A binder at this site has to cover exposed hydrophobic side chains on a set of strands while also satisfying the acidic and polar groups beside them. The target is the phospholipase A2 inhibitor 25 kDa subunit-like isoform X1 of the axolotl, Ambystoma mexicanum, and the binder is a 118-residue nanobody. All structures and binding effects here are computed rather than measured.

Target sequence: MLAVLGGQHRRRDEHRPPNHGGPSLSGYSLKCQKCTSDTDSSCTGPSETCAASDNVCVSTYSGYIGSTEVQRSCGKSNICNVAYSLTTLMLPIERSFTCCNIGNCTPATPVLATINDRANGHTCDSCFSILSMAMTCETDMTSACAGQQTTCFNYVETKSEGNSIMSGCATQSACGLSYGNVTITCSKSDAGKDPNGGAHLQQSHLFLFFAGILLLCLS

Starting nanobody: QVQLVESGGGLVQPGGSLRLSCVASGFISSASILNWFRQAPGKEREFVAGVLRLGNYTYYADSVKGRFTVSRDDAKNTVYLQMNSLKPEDTGVYYCKRSYLLLDDPLWGQGTQVTVSS

Modelled complex:
Amino acid sequence: MLAVLGGQHRRRDEHRPPNHGGPSLSGYSLKCQKCTSDTDSSCTGPSETCAASDNVCVSTYSGYIGSTEVQRSCGKSNICNVAYSLTTLMLPIERSFTCCNIGNCTPATPVLATINDRANGHTCDSCFSILSMAMTCETDMTSACAGQQTTCFNYVETKSEGNSIMSGCATQSACGLSYGNVTITCSKSDAGKDPNGGAHLQQSHLFLFFAGILLLCLS
Amino acid sequence: QVQLVESGGGLVQPGGSLRLSCVASGFISSASILNWFRQAPGKEREFVAGVLRLGNYTYYADSVKGRFTVSRDDAKNTVYLQMNSLKPEDTGVYYCKRSYLLLDDPLWGQGTQVTVSS
């Protein structure tokens, strides 16, 4: 098997066999920045050498009421240009991914959808758990789904110290995603009933609005 | 640079109470999770209790549920752990950790010693 580690093992003569699909020319390994920020729309950090299966550099944006987060890392191209929306524990979350595939490139700043907190009549059980040995968590509450969130999701990030798990409402675009150590699966939502009732549509909207204002003041 | 500083540990008899504090010395995002962990000698750190600041959602390890309560004072940039009905197995160094719902960028405090001994 070819040894492509170390980034300098392109052999013109002996390793021009049928192409096996290496992702990088610079020693057959892609390098990408690894960084996070919860205050800016970009971040910088040291480069990491990507695993052989990772063929893009990724910028991941997460939007909450009153704050945003960005992360940059290696990743797989199946996540590129994906955007999805979640509601868990009554908290709306928007996510968007952008990619580029040249060593040490900076993926374009993704555009996050505006948070839509208008209940749409679907509901899903929701929960949150960390350091879990399970793949699901116990339901803590029912979330009212908003906007285009017409399915229920289960989100698992596997970690050596124990899994991070959450569930709730999602847009269909989240379903079936698998990236890094994350797997998102979906199931049918309960339709035709707003868990907050008709009056709570106004209360939920007002509550999220005030929570957003409070978060902005705290930040 | 944000720093987390724990305080309030000490020696207490079984059945007693202590209140731990974790003070952050800078900006803490509203999307932050503030967790308490503990570590007994010779063991790995284990989760105790936490709060997701957005929505003030609290959660607890089974071993402490009903005995420990997490609370916060955002004006003081502080998270508390009220520990009641303490048992010898609660002995250890208690650490405050800031993490995020979706980012993997943890920040740890230095820890405060809790000793529950008859």

Numbering runs sequentially along each chain, with no antibody scheme. Each trial mutates the best nanobody so far, the incumbent.

## Trial 1: Trimming CDR1 and CDR2

Do A31G, I33T and L52V favour or disfavour binding? They are predicted to favour it, and all three are carried forward.

Position 31 goes from resting on target Y64 to grazing it, while binder S30 gains packing there and a backbone hydrogen bond to target S67. Glycine may let CDR1 settle closer, though its effect is not isolated. Position 33 still meets target F128, and position 52 remains peripheral.

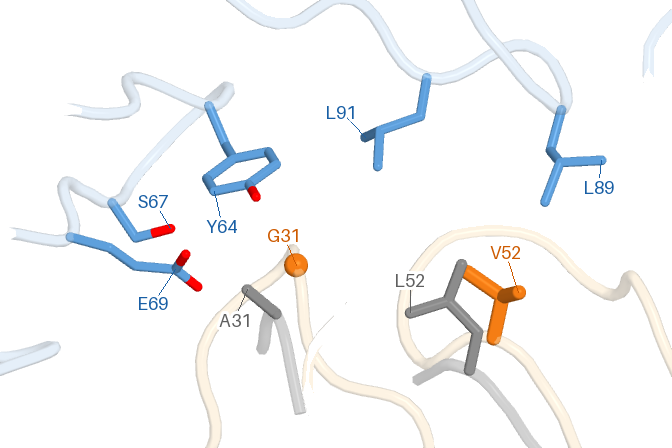
A31G and L52V near target Y64, S67, E69, L89 and L91, with old side chains gray, new ones orange and target residues blue. Each close-up shows one of several predicted models, with close polar atoms joined by dashes; only those that persist from model to model count as bonds in the text.

## Trial 2: A ring at position 31

Would G31F, T33S and D104E impair recognition? Yes, severely in the prediction, which finds no reliable binding mode.

Phenylalanine may crowd the spot where glycine skims target Y64 and E69. In CDR3, D104E retains a negative charge that sat near target E157.

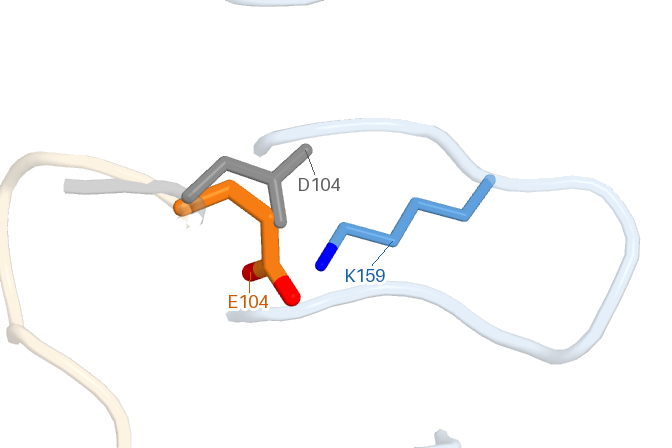
D104E and target K159, with the variant laid onto the earlier pose.

## Trial 3: Two serines and a leucine

Are S29K, S30I and L102F likely to hurt the interaction? No, it is predicted to stay about the same, and the incumbent remains.

Phenylalanine keeps leucine's contacts with target I93, R95, Y155 and M166, suggesting that this patch accepts either. CDR1 loses its serines' hydrogen bonds, but the nanobody shifts and its D104 backbone bonds to target Q71, perhaps compensating.

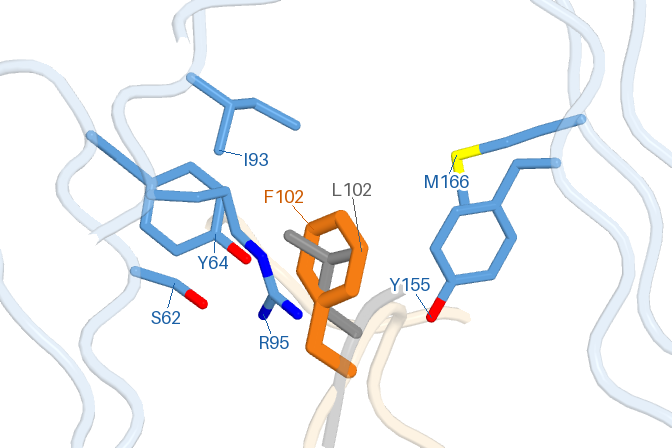
L102F among target S62, Y64, I93, R95, Y155 and M166.

## Trial 4: Positions 33, 52 and 57

Do T33R, V52A and Y57T favour or disfavour binding? They strongly disfavour it in the model, leaving the placement uncertain.

Binder Y57 lay against target L89 and M141, a span threonine probably cannot cover. T33R also brings charge to a position facing the target's hydrophobic F128.

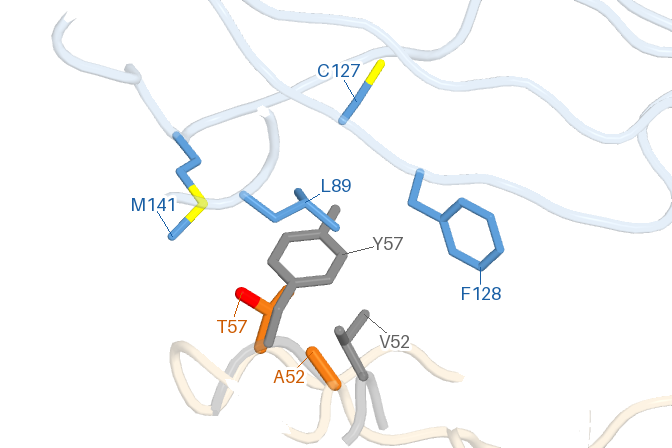
Y57T and V52A laid onto the earlier pose, near target L89, C127, F128 and M141.

## Trial 5: One mutation in each CDR

Is it true that G31F, L54Y and Y100R would impair recognition? It is, and the predicted loss is large.

The new contacts look attractive: phenylalanine reaches target Y64, L91 and I93, tyrosine adds target I65 and P92, and arginine forms a salt bridge with target D38. However, binder S29 and S30 lose contacts, so the added bulk may displace CDR1.

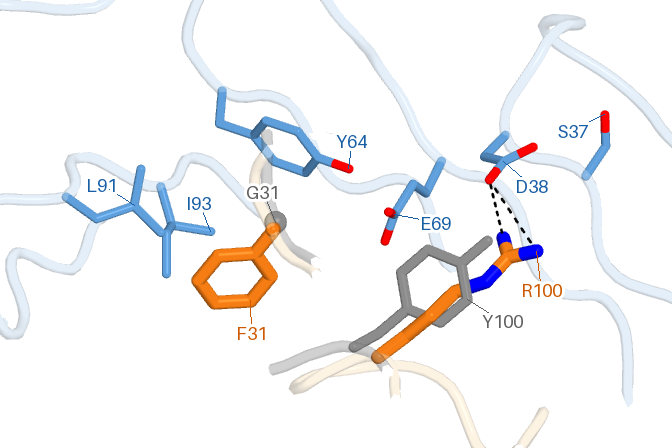
Y100R and G31F with target S37, D38, Y64, E69, L91 and I93.

## Trial 6: Shorter side chains

Are T33S, R98K and L102A likely to hurt the interaction? Yes, badly: no convincing complex is predicted.

Binder R98 only brushed target D38, whereas L102 in CDR3 filled the target patch around I93 and M166. Losing that hydrophobic contact is a plausible cause.

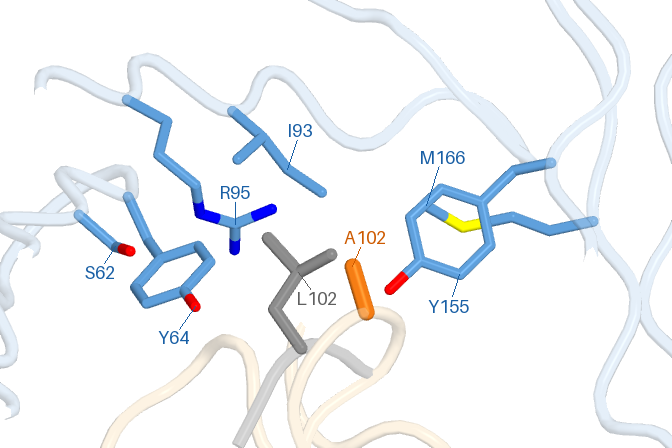
L102A facing target S62, Y64, I93, R95, Y155 and M166.

## Trial 7: Two tryptophans

Do L54W, Y59I and L101W favour or disfavour binding? They are computed to disfavour it sharply, with no dependable pose.

The leucines sat against target L91 and F128, where tryptophans may not fit. Y59I also removes an aromatic partner of target F128.

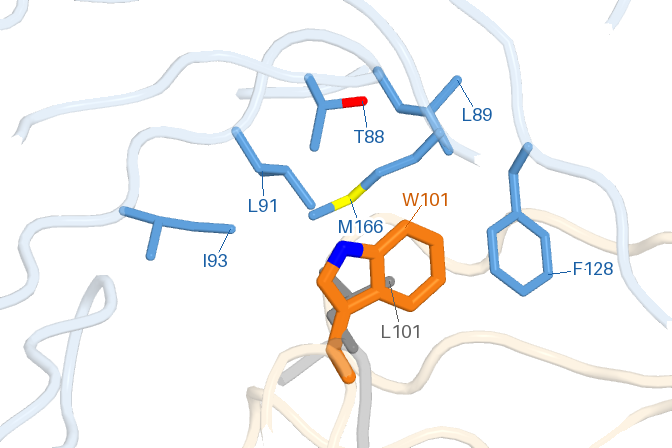
L101W beside target T88, L89, L91, I93, F128 and M166.

## Trial 8: Positions 27, 29 and 59

Would F27Y, S29G and Y59L impair recognition? Yes, greatly, and the modelled placement becomes unreliable.

Position 27 gains a hydroxyl near target D38 and S67, while position 29 loses the one suited to bonding with target E69. Again an aliphatic residue replaces binder Y59, hinting that its ring matters.

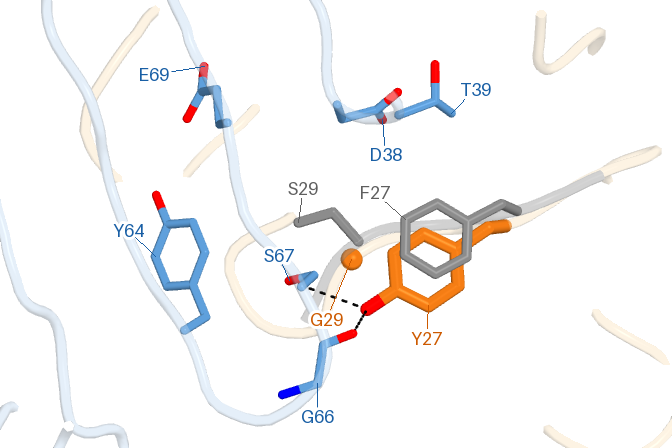
F27Y and S29G near target D38, T39, Y64, G66, S67 and E69.

## Trial 9: Glycine in CDR3

Are Y57T, L102G and D105Q likely to hurt the interaction? Yes, the expected damage is large, and no clear pose emerges.

Two substantial hydrophobic side chains go at once, along with the aspartate that hydrogen-bonded to target T36. Their separate costs are unknown.

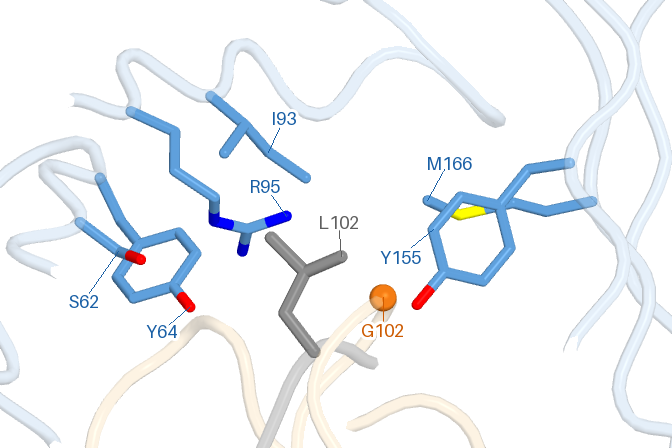
L102G with target S62, Y64, I93, R95, Y155 and M166.

## Trial 10: Branching and charge

Do G31I, L54K and D105H favour or disfavour binding? The prediction strongly disfavours them and cannot settle on a complex.

Bulk returns to position 31, lysine replaces a hydrophobic partner of target L91, and the bond to target T36 is again at risk. Any of these could contribute.

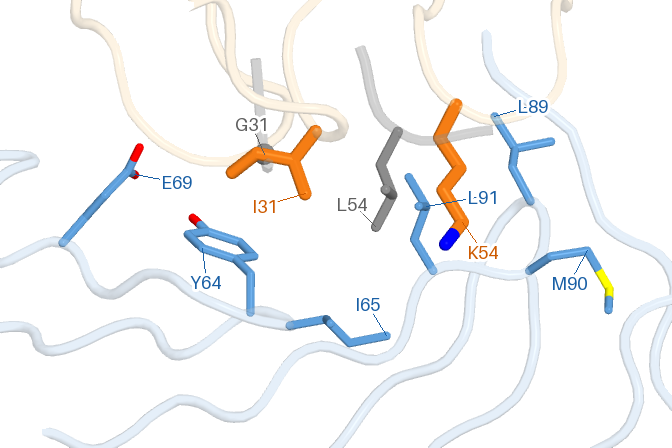
G31I and L54K near target Y64, I65, E69, L89, M90 and L91.

## Trial 11: Basic residues beside acids

Would F27K, S29R and Y100H impair recognition? Yes, predicted recognition declines.

Target D38 and E69 seem to invite positive charge, yet no salt bridge forms at these positions. Lysine loses phenylalanine's packing, arginine loses serine's hydrogen bond, and histidine bonds to target E69 instead of D38. Bonds to target S67 and T36 also disappear.

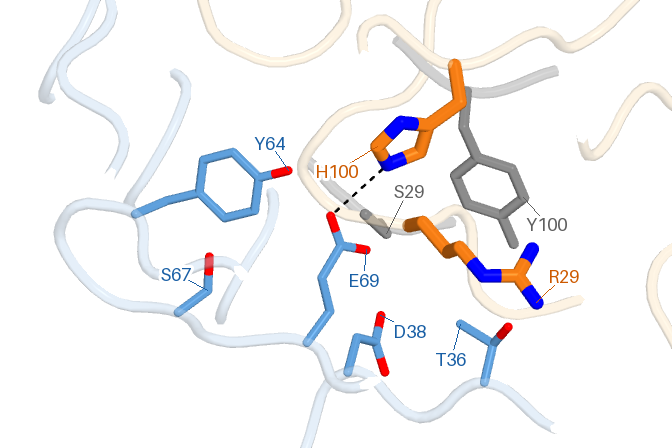
S29R and Y100H with target T36, D38, Y64, S67 and E69.

## Trial 12: Positions 28, 53 and 56

Are I28L, R53I and N56G likely to hurt the interaction? No, they are predicted to help, and this variant becomes the incumbent.

None of these CDR1 and CDR2 positions touches the target consistently, before or after, so their contacts do not explain the gain.

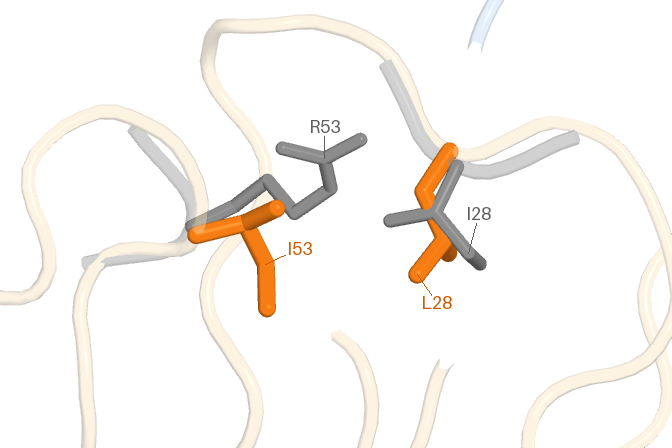
I28L and R53I, with the old binder laid onto the new pose and no target residue close enough to draw.

## Trial 13: Positions 34, 54 and 106

Do L34M, L54A and P106Y favour or disfavour binding? They favour it in the model, and all three are kept.

Alanine in CDR2 still meets target L91 but drops leucine's contact with target F210. Positions 34 and 106 make no lasting contact, so the source of the improvement is unclear.

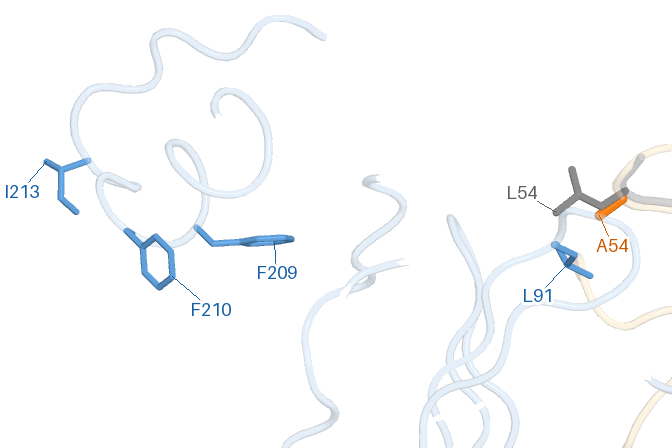
L54A near target L91, F209, F210 and I213.

## Trial 14: Two new charges

Would S30A, Y57R and L101D impair recognition? Yes, drastically, with no trustworthy complex predicted.

Binder Y57 and L101 both covered target F128, and the tyrosine also hydrogen-bonded to target D140. Burying charges on this largely oily surface is probably costly. S30A removes a hydroxyl that bonded to the backbone of target I65.

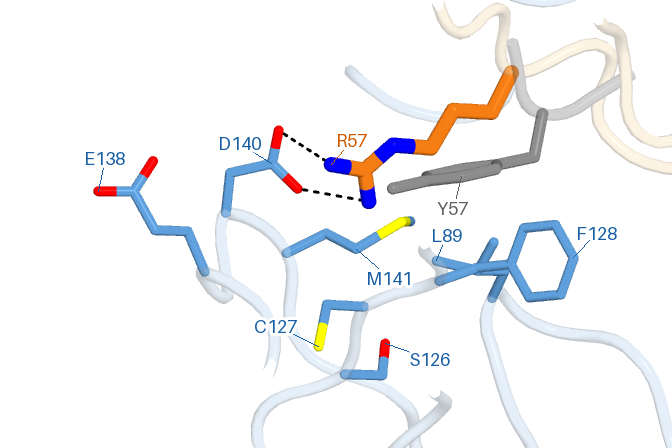
Y57R among target L89, S126, C127, F128, E138, D140 and M141.

## Trial 15: Rings for serines

Are S29H, S30F and R98N likely to hurt the interaction? Yes, it is predicted to be far weaker.

R98N removes the incumbent's salt bridge to target D38, and neither ring keeps the serines' hydrogen bonds. The nanobody shifts, and CDR3 loses its bonds to target Q71 and T36.

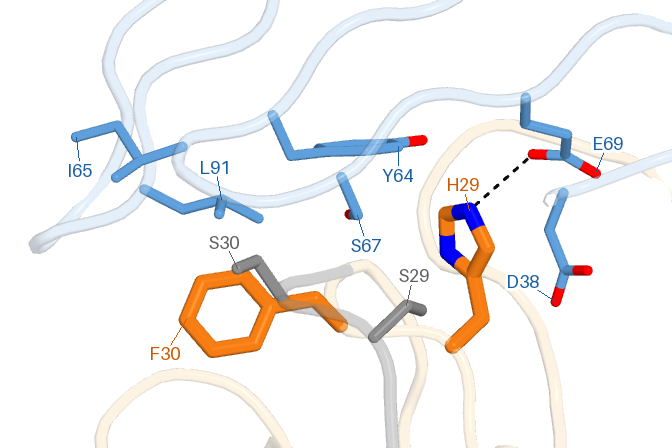
S30F and S29H beside target D38, Y64, I65, S67, E69 and L91.

## What this target wants

The best design comes from trial 13 and is predicted to bind far better than the start, with a confidently modelled interface. It carries I28L, A31G, I33T, L34M, L52V, R53I, L54A, N56G and P106Y.

Final sequence: QVQLVESGGGLVQPGGSLRLSCVASGFLSSGSTMNWFRQAPGKEREFVAGVVIAGGYTYYADSVKGRFTVSRDDAKNTVYLQMNSLKPEDTGVYYCKRSYLLLDDYLWGQGTQVTVSS

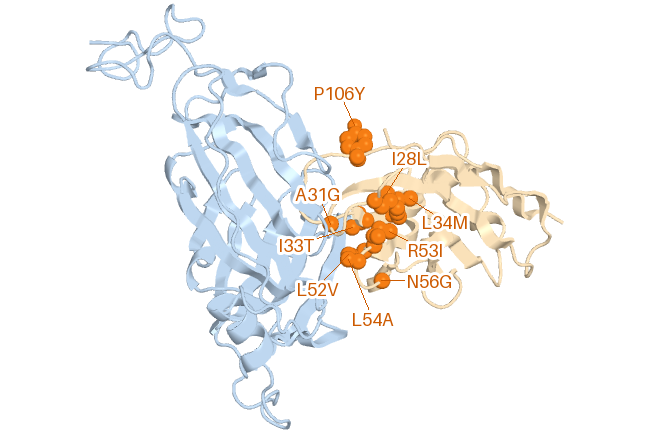
The final complex, with the target pale blue, the binder pale orange and side chains that differ from the start as orange spheres.

The predictions favour a hydrophobic centre. Aromatic Y57 and Y59 and aliphatic V52 and L101 of the binder surround target F128, while framework F37 and F47 cover target L131. Binder position 102 appears to need a large nonpolar side chain, leucine or phenylalanine, against target I93, R95, Y155 and M166.

Along the polar edge, they favour matched partners: binder R98 and Y100 for target D38, binder D105 for target T36, and serines at 29 and 30 for target E69 and the neighbouring loop, though one variant replaces both serines without a net loss.

Because mutations always come in threes, rules for single positions remain inferences. The predictions favour keeping binder positions 31 and 54 small, and they argue against shrinking 57, 59 or 102, placing charge against target F128, or adding basic residues merely because the target has acids nearby.